# Reshaping a nanobody against an ArsR-family regulator

The target is a DNA-binding transcriptional regulator of the ArsR family, from Actinomycetota; the sequence shown may be one domain of it. The binder is a nanobody of 116 residues.

Target sequence: MSNRSSVVVADRGELPGRPSEEEVRELARVFGLLADPGRLRLMAALRECDEMCVCDLAASAGQSVSAASHALRLLRAHRVVKVRRAGRTAHYSLADSHVRMLLDLAVTHIGHGDV

Starting binder sequence: QVQLVESGGGLVRTGGSLRLSCAASGSSLANSIVKWYRQAPGLQREWIATIGPPDSHSYASSVEGRFTGSRENEETVYLYLNNLEPEDTAVYYCEVIVIRIFRSYWGQGTQVTVSS

Predicted structure:
């Protein structure tokens, strides 16, 4: 009856595993969000300024406050950006270092494509 | 075409203050992100400040509390350098980043020298 459990848990220090079907669909949604130049401009601003309010993001990206606010909510829903509230002001930033690295890699790739 | 000029550098004693400016011709800086860097002799260029429009400011720990960025008009971004130390001696550069068109521009630099 009582066996000592022999479950071996694999070390998590290796490369990322294969995504599940659900994870593949979420990846597709995230890349779909990134396929929009307007949302890319908001992310580019946050890549340069670590944290910005909606008004400053809109001004930097050349968008209305309404459009920037809507885009930021979509990005937040997919954890591409995060928000910090200070009183009545919402401050946005990139969700984590992985999002920043993704943008960096994409920009680097585009530059190499000129060859 | 956008031309950037940094100015306001000079010789100052320890504890002194300077105001650097980053000025554009041919374009407004109102919606641009401005970054300040410095390069001391024999060292790599170091980021020191980011001035986003208008309330998005950040600073390197080495200058936080002493340096302050300001947007006082649409053509110029300022960097106020206070409580200067000999270690602040460097050529100071601005970079203007225009997000809407994904471009950046650099100035030629302005020398700051802090004497003990």
């Amino acid at each position: 009856m009582s066996n000592r459990s022999s479950v071996v848990v694999a070390d998590r220090g290796e490369l990322p595993g294969r995504p599940s079907e659900e994870e593949v669909r979420e990846l597709a949604r995230v890349f779909g969000l990134l396929a929009d130049p307007g949302r890319l401009r908001l992310m580019a601003a946050l890549r340069e300024c670590d944290e910005m309010c909606v008004c400053d993001l809109a001004a930097s990206a050349g968008q209305s406050v309404s459009a920037a606010s809507h885009a930021l909510r979509l990005l937040r829903a997919h954890r591409v950006v995060k928000v910090r509230r200070a009183g009545r002001t919402a401050h946005y930033s990139l969700a984590d270092s992985h999002v920043r690295m993704l943008l960096d890699l994409a920009v680097t790739h585009i530059g190499h494509g000129d060859v | 075409q956008v031309q950037l000029v940094e100015s306001g550098g000079g010789l100052v004693r320890t504890g002194g203050s300077l105001r650097l400016s980053c000025a554009a011709s041919g374009s407004s800086l109102a919606n641009s992100i401005v970054k300040w860097y410095r390069q001391a002799p024999g060292l790599q260029r170091e980021w020191i400040a980011t001035i986003g429009p208008p309330d998005s400011h950040s600073y390197a720990s080495s200058v936080e509390g002493r340096f302050t960025g300001s947007r006082e008009n649409e053509e110029t971004v300022y960097l106020y350098l206070n409580n200067l130390e000999p270690e602040d001696t460097a050529v100071y550069y601005c970079e203007v980043i225009v997000i809407r068109i994904f471009r950046s521009y650099w100035g030629q630099g302005t020398q700051v020298t802090v004497s003990s």

Every structure and every binding outcome described here was computed; none was measured. Both chains are numbered sequentially from their first residue.

## The site and the starting interface

The target surface combined two helical stretches, L40 to E48 and C55 to A61, with the loop between them, C49 to M52, and with G62 just beyond. It mixed greasy patches (A44, A45, M52, A59) with charged residues: R41 was positive, while E48, E51 and D56 were negative.

All three binder loops took part in the starting model. In CDR1, N31 lay against target A59, I33 sat over A45, E48 and C49, and K35 formed a salt bridge with E48. In CDR2, T50 touched C49, P53 touched M52 and P54 touched D56. In CDR3, I97 met E48, I99 nestled among R41, A44, A45 and S60, the backbone of R100 hydrogen-bonded to R41, and F102 lay on R41.

## R100Y

The first edit replaced R100, in CDR3, with tyrosine. Against the target, R100Y was predicted to make for a worse binder, so the starting design remained the parent. R100 had rested against target G62 while its backbone hydrogen-bonded to R41. The model could not place Y100 with confidence, so its new contacts are unknown. One possible reason is that a rigid aromatic ring suited this spot less well than a long, flexible side chain.

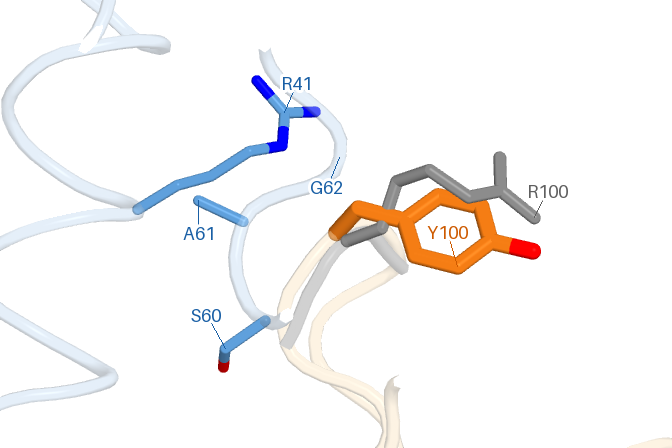
Close-up of R100Y with target residues R41, S60, A61 and G62; the old side chain is gray, the new one orange and the target's residues blue. Dashes in these pictures mark polar contacts in a single prediction; only those that persist from model to model count as bonds in the text.

## S56G

The next edit replaced S56, in CDR2, with glycine. Upon S56G, the complex with the target was predicted to form far less readily, and the parent was again kept. S56 had made only glancing contact with E51, M52, C53 and D56, and the position of G56 was uncertain in the model. The contacts alone do not account for so large a drop. Glycine has no side chain and makes a backbone more flexible, so a less settled loop may have contributed.

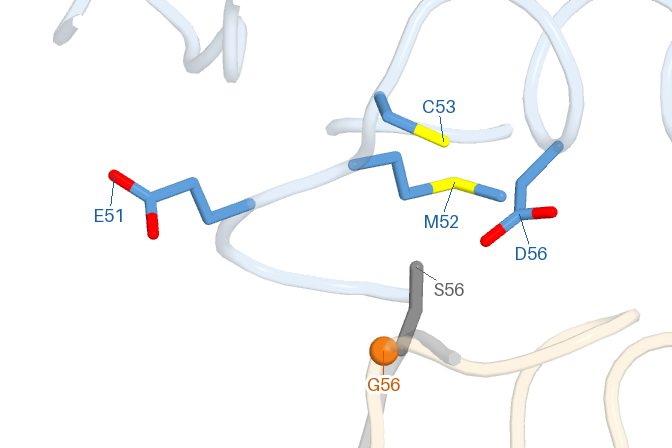
Close-up of S56G, with the variant laid onto the earlier design's pose, beside target residues E51, M52, C53 and D56.

## S58K

This edit placed lysine at position 58, in CDR2. The complex between the target and the S58K variant was predicted to bind more tightly than the parent, and S58K was carried forward. S58 had no steady contact with the target, whereas K58 formed a salt bridge with D50. Elsewhere, F102 also reached L40. The likely reason is charge: a positive side chain had been placed beside a negative one.

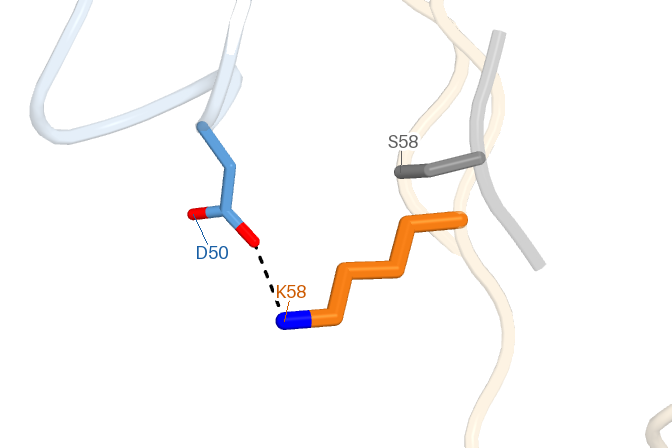
Close-up of S58K with target residue D50.

## G52F

Here G52, in CDR2, became phenylalanine. The predicted call on G52F was worse, and the S58K design stayed the parent. G52 had only brushed C49, while F52 lay against C49, M52 and D56. P53 shifted onto A59 and S60, and I33 gained S60. In exchange, N31 lost A59, and I33 lost both A45 and E48. The bulky ring may have gained its own contacts at the expense of the CDR1 contacts.

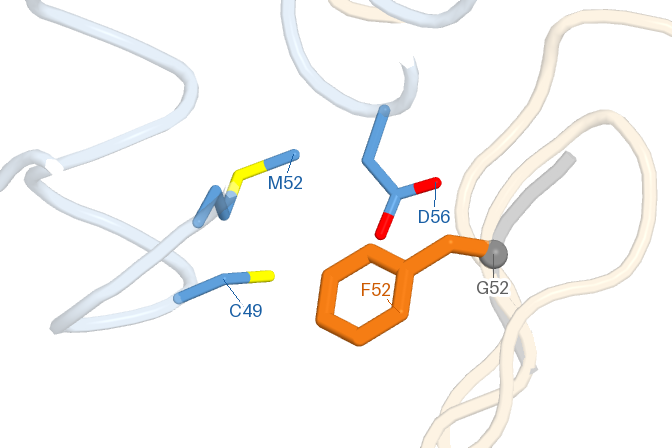
Close-up of G52F, with the old binder laid onto the new pose, beside target residues C49, M52 and D56.

## P53I

This edit exchanged P53, in CDR2, for isoleucine. If P53I were tested, the prediction is that it should come out behind the parent, which was therefore retained. P53 had rested on M52; I53 moved to D56 and S60. Its contacts had changed partners rather than vanished, so they do not clearly explain the result. One possibility is that a greasy side chain gained little from polar neighbors.

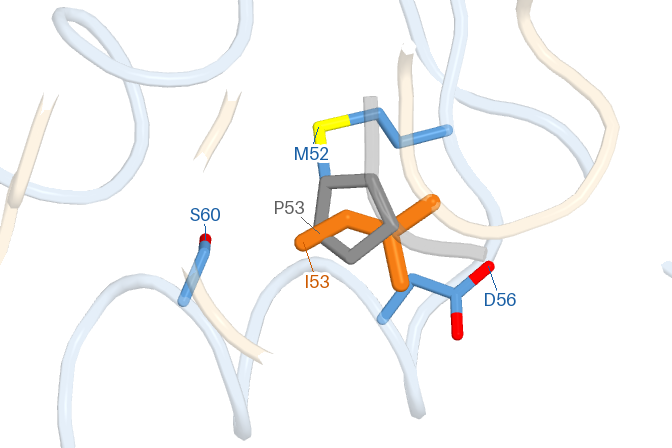
Close-up of P53I with target residues M52, D56 and S60.

## I33L and F102I

Two edits were made together: I33L in CDR1 and F102I in CDR3. Against the target, the pair was predicted to make for a far worse binder, and the parent did not change. L33 kept E48 and C49 but lost A45. F102 had covered L40, R41 and A44, while I102 had no steady contact with the target. The loss of that broad aromatic surface is a plausible cause, but the edits were not tried separately, so the damage cannot be assigned to either.

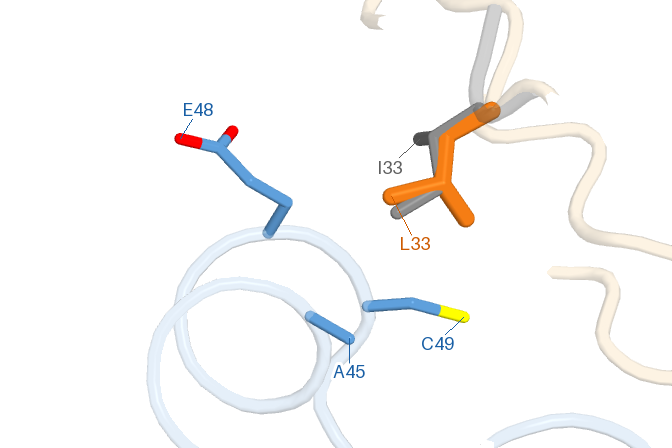
Close-up of I33L with target residues A45, E48 and C49.

## I99F

This edit put phenylalanine in place of I99, in CDR3. Upon I99F, the complex with the target was predicted to form far less readily, and the parent stood. I99 had been surrounded by R41, A44, A45 and S60. F99 had no reliable position in the model. The larger, flat ring was perhaps too big for the space that isoleucine had filled.

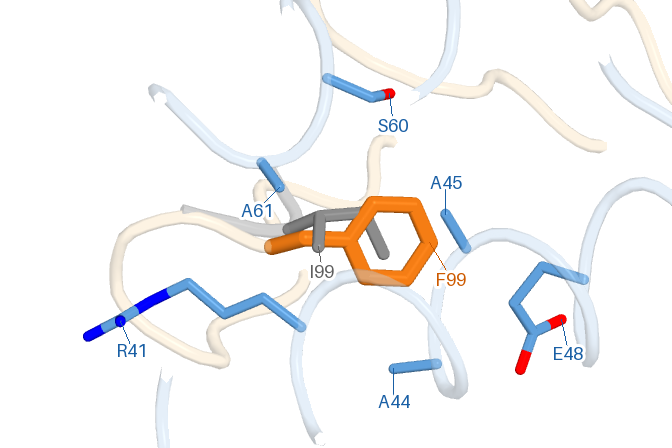
Close-up of I99F with target residues R41, A44, A45, E48, S60 and A61.

## I33W

At position 33, in CDR1, isoleucine became tryptophan. The complex between the target and the I33W variant was predicted to bind far less tightly than the parent, which was kept. I33 had contacted A45, E48 and C49; the placement of W33 could not be trusted. Size is again the simplest inference, since tryptophan is much larger than isoleucine.

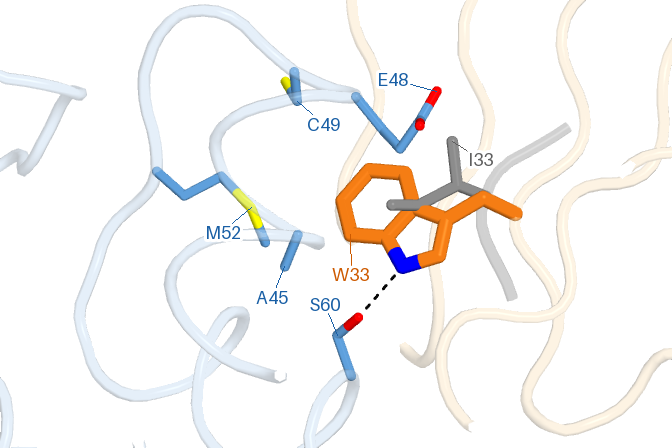
Close-up of I33W with target residues A45, E48, C49, M52 and S60.

## P54S

This edit changed P54, in CDR2, to serine. The predicted call on P54S was better, and the edit joined S58K in a new parent. P54 had only grazed D56, whereas S54 hydrogen-bonded to D56 through both its backbone and its side chain. Nearby, I33 and S56 gained M52 and P53 gained A59, while F102 lost L40. Serine probably helped because it could offer polar groups to a charged partner, which proline does poorly.

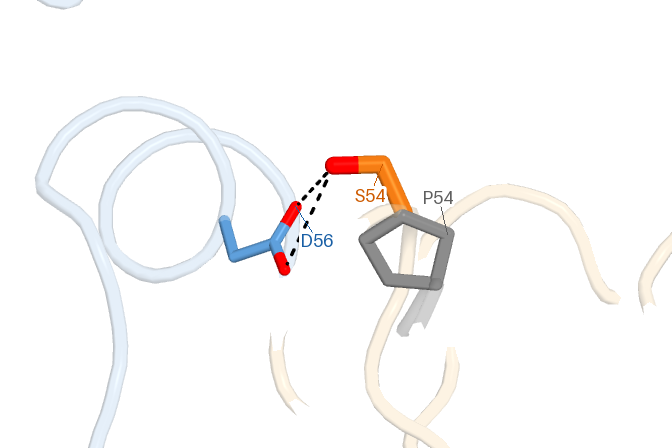
Close-up of P54S with target residue D56.

## S56W

Position 56 was edited again, this time to tryptophan. If S56W were tested, the prediction is that it should come out level with the parent, and it was not adopted. In this parent, S56 touched M52, hydrogen-bonded to D56 through backbone and side chain, and also reached the backbone of C53 with its side chain. W56 gave up all of these and lay against C49, D50 and E51. Broad aromatic contact may have roughly repaid the lost hydrogen bonds.

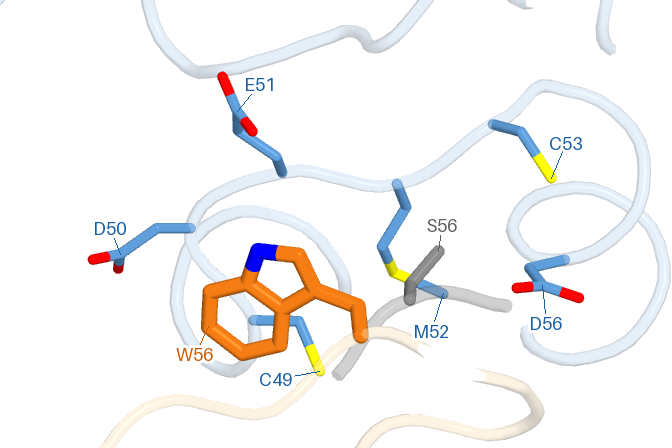
Close-up of S56W with target residues C49, D50, E51, M52, C53 and D56.

## K58S

This edit returned position 58 to serine. Against the target, K58S was predicted to make for an essentially unchanged binder, and the parent kept its lysine. The salt bridge between K58 and D50 disappeared, while the backbone of R100 gained a hydrogen bond to the backbone of S60. That gain may have offset the loss. Whatever the cause, the lysine mattered less here than when it was introduced.

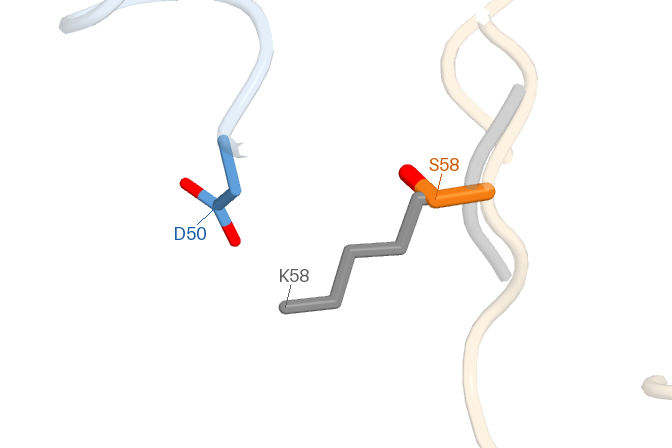
Close-up of K58S with target residue D50.

## S56D

Position 56 next received aspartate. Upon S56D, the complex with the target was predicted to form less readily, so the parent was kept. D56 of the binder still touched M52, still reached the backbone of C53, and kept its backbone hydrogen bond to the target's own D56. However, the side-chain hydrogen bond to that residue was gone, and two negative charges now sat close together. Their repulsion is the likely reason.

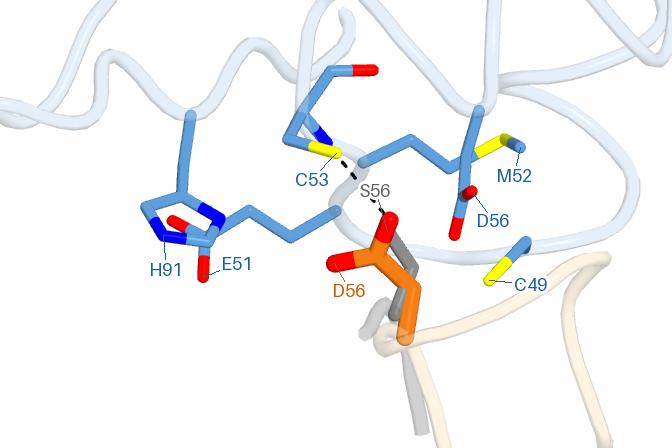
Close-up of S56D with target residues C49, E51, M52, C53, D56 and H91.

## T50N

This edit replaced T50, in CDR2, with asparagine. The complex between the target and the T50N variant was predicted to bind about as tightly as the parent, which did not change. Both residues lay against C49, and N50 added a side-chain hydrogen bond to the backbone of E48. The extra bond brought no visible gain, perhaps because a polar group pays a cost for giving up water.

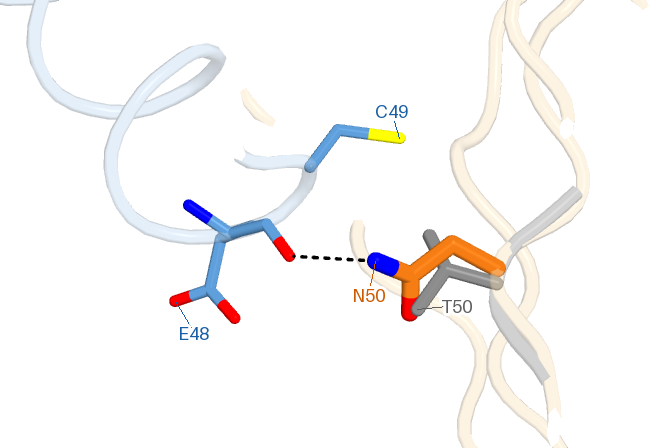
Close-up of T50N with target residues E48 and C49.

## N31T

Here N31, in CDR1, became threonine. The predicted call on N31T was no real difference, and the parent stayed in place. Both N31 and T31 rested on A59. With the one contact preserved by a side chain of similar size, a level result is unsurprising.

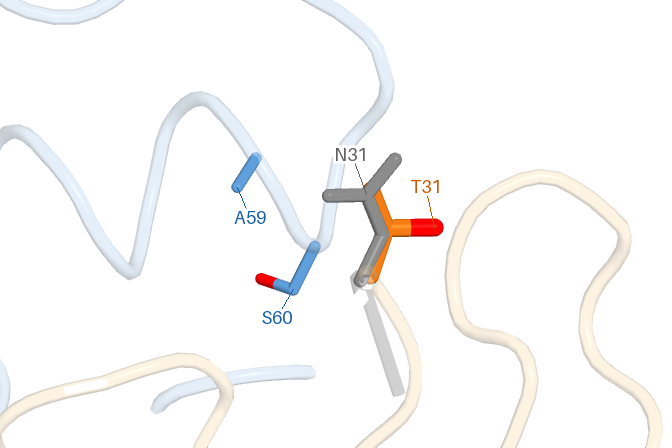
Close-up of N31T with target residues A59 and S60.

## A30K and G52F

Two edits came together: A30K in CDR1, and G52F, now in a parent that carried S54. If the pair were tested, the prediction is that it should come out ahead of the parent, and both edits were carried forward. F52 covered C49, M52 and D56, and K58 now hydrogen-bonded to the backbone of E51. Against this, I33 lost A45, K35 lost its packing on E48, T50 lost C49, and binder E95 came close to the like-charged E48. K30 made no steady contact. Aromatic coverage by F52 may have helped, but the earlier G52F result and the paired edit leave the credit unsettled.

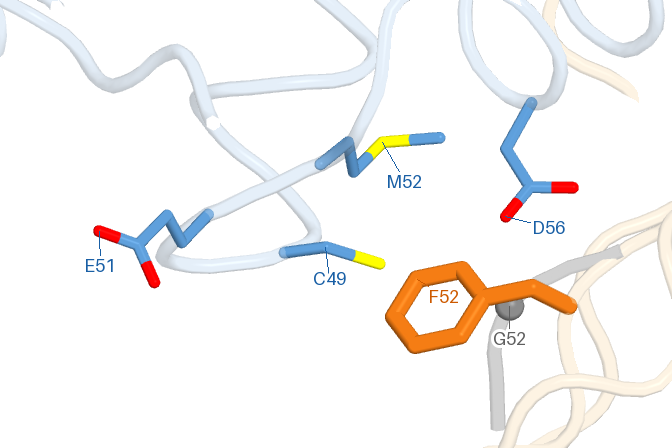
Close-up of G52F with target residues C49, E51, M52 and D56.

## K58N and S104R

The last pair joined K58N, in CDR2, to S104R, in CDR3. Against the target, it was predicted to make for a binder much like the parent, and neither edit was kept. N58 lost the hydrogen bond to the backbone of E51. R104, where serine had touched nothing, formed a salt bridge with E48 but also sat near the like-charged R47. Gains and losses may have cancelled, though the edits were not separated.

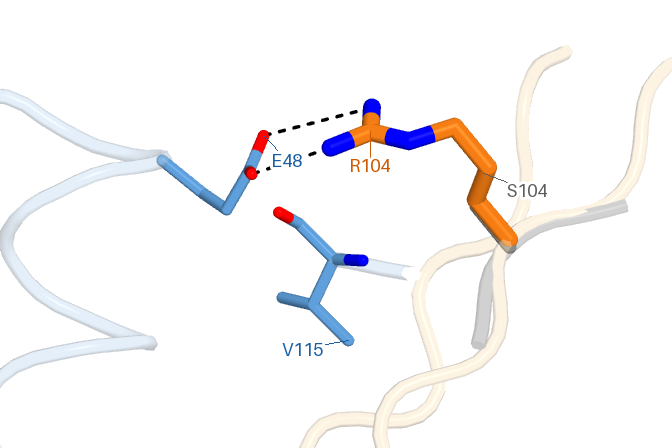
Close-up of S104R with target residues E48 and V115.

## The final design

The best design carried four changes from the start: A30K, G52F, P54S and S58K. It was predicted to bind far better than the starting design, with moderate confidence in its modelled interface.

Final binder sequence: QVQLVESGGGLVRTGGSLRLSCAASGSSLKNSIVKWYRQAPGLQREWIATIFPSDSHKYASSVEGRFTGSRENEETVYLYLNNLEPEDTAVYYCEVIVIRIFRSYWGQGTQVTVSS

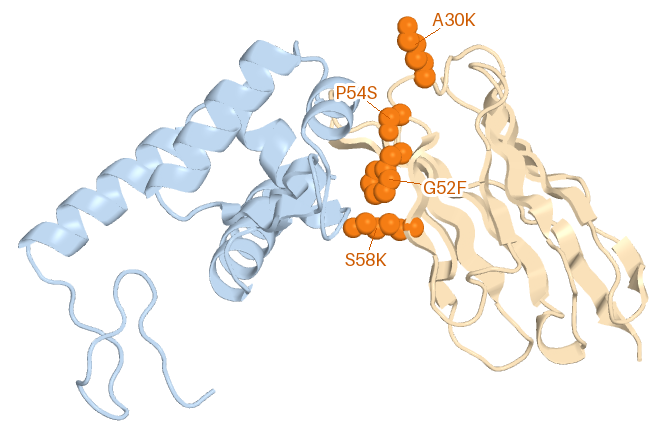
The whole final complex, with the target in pale blue, the binder in pale orange and the side chains that differ from the start as orange spheres.

## What this target wants from a binder

The predictions favor a compact, greasy core. I99 sat among R41, A44, A45 and S60, and phenylalanine there was strongly disfavored. At position 33, isoleucine outranked tryptophan; leucine was tried only alongside F102I, so its own effect is unknown. F102 covered R41 and A44, and keeping an aromatic there looks prudent, though not proven.

Around D56, the predictions favor small polar side chains. S54 is the clearest case, because it was tested alone. At position 56, serine and tryptophan ranked about level, while glycine and aspartate fell behind, so a flexible gap or an added negative charge is best avoided. Proline was preferred to isoleucine at position 53.

The acidic residues D50 and E48 invite positive charge, and K35 held a salt bridge with E48 in the final model. Yet K58 helped in one parent and made little difference in a later one, so such charges are no guarantee of a gain. Phenylalanine at position 52 also depended on context: it ranked worse at first, then better beside S54 and K30. Positions 31 and 50 tolerated the small changes tried. At position 100, arginine was preferred to tyrosine.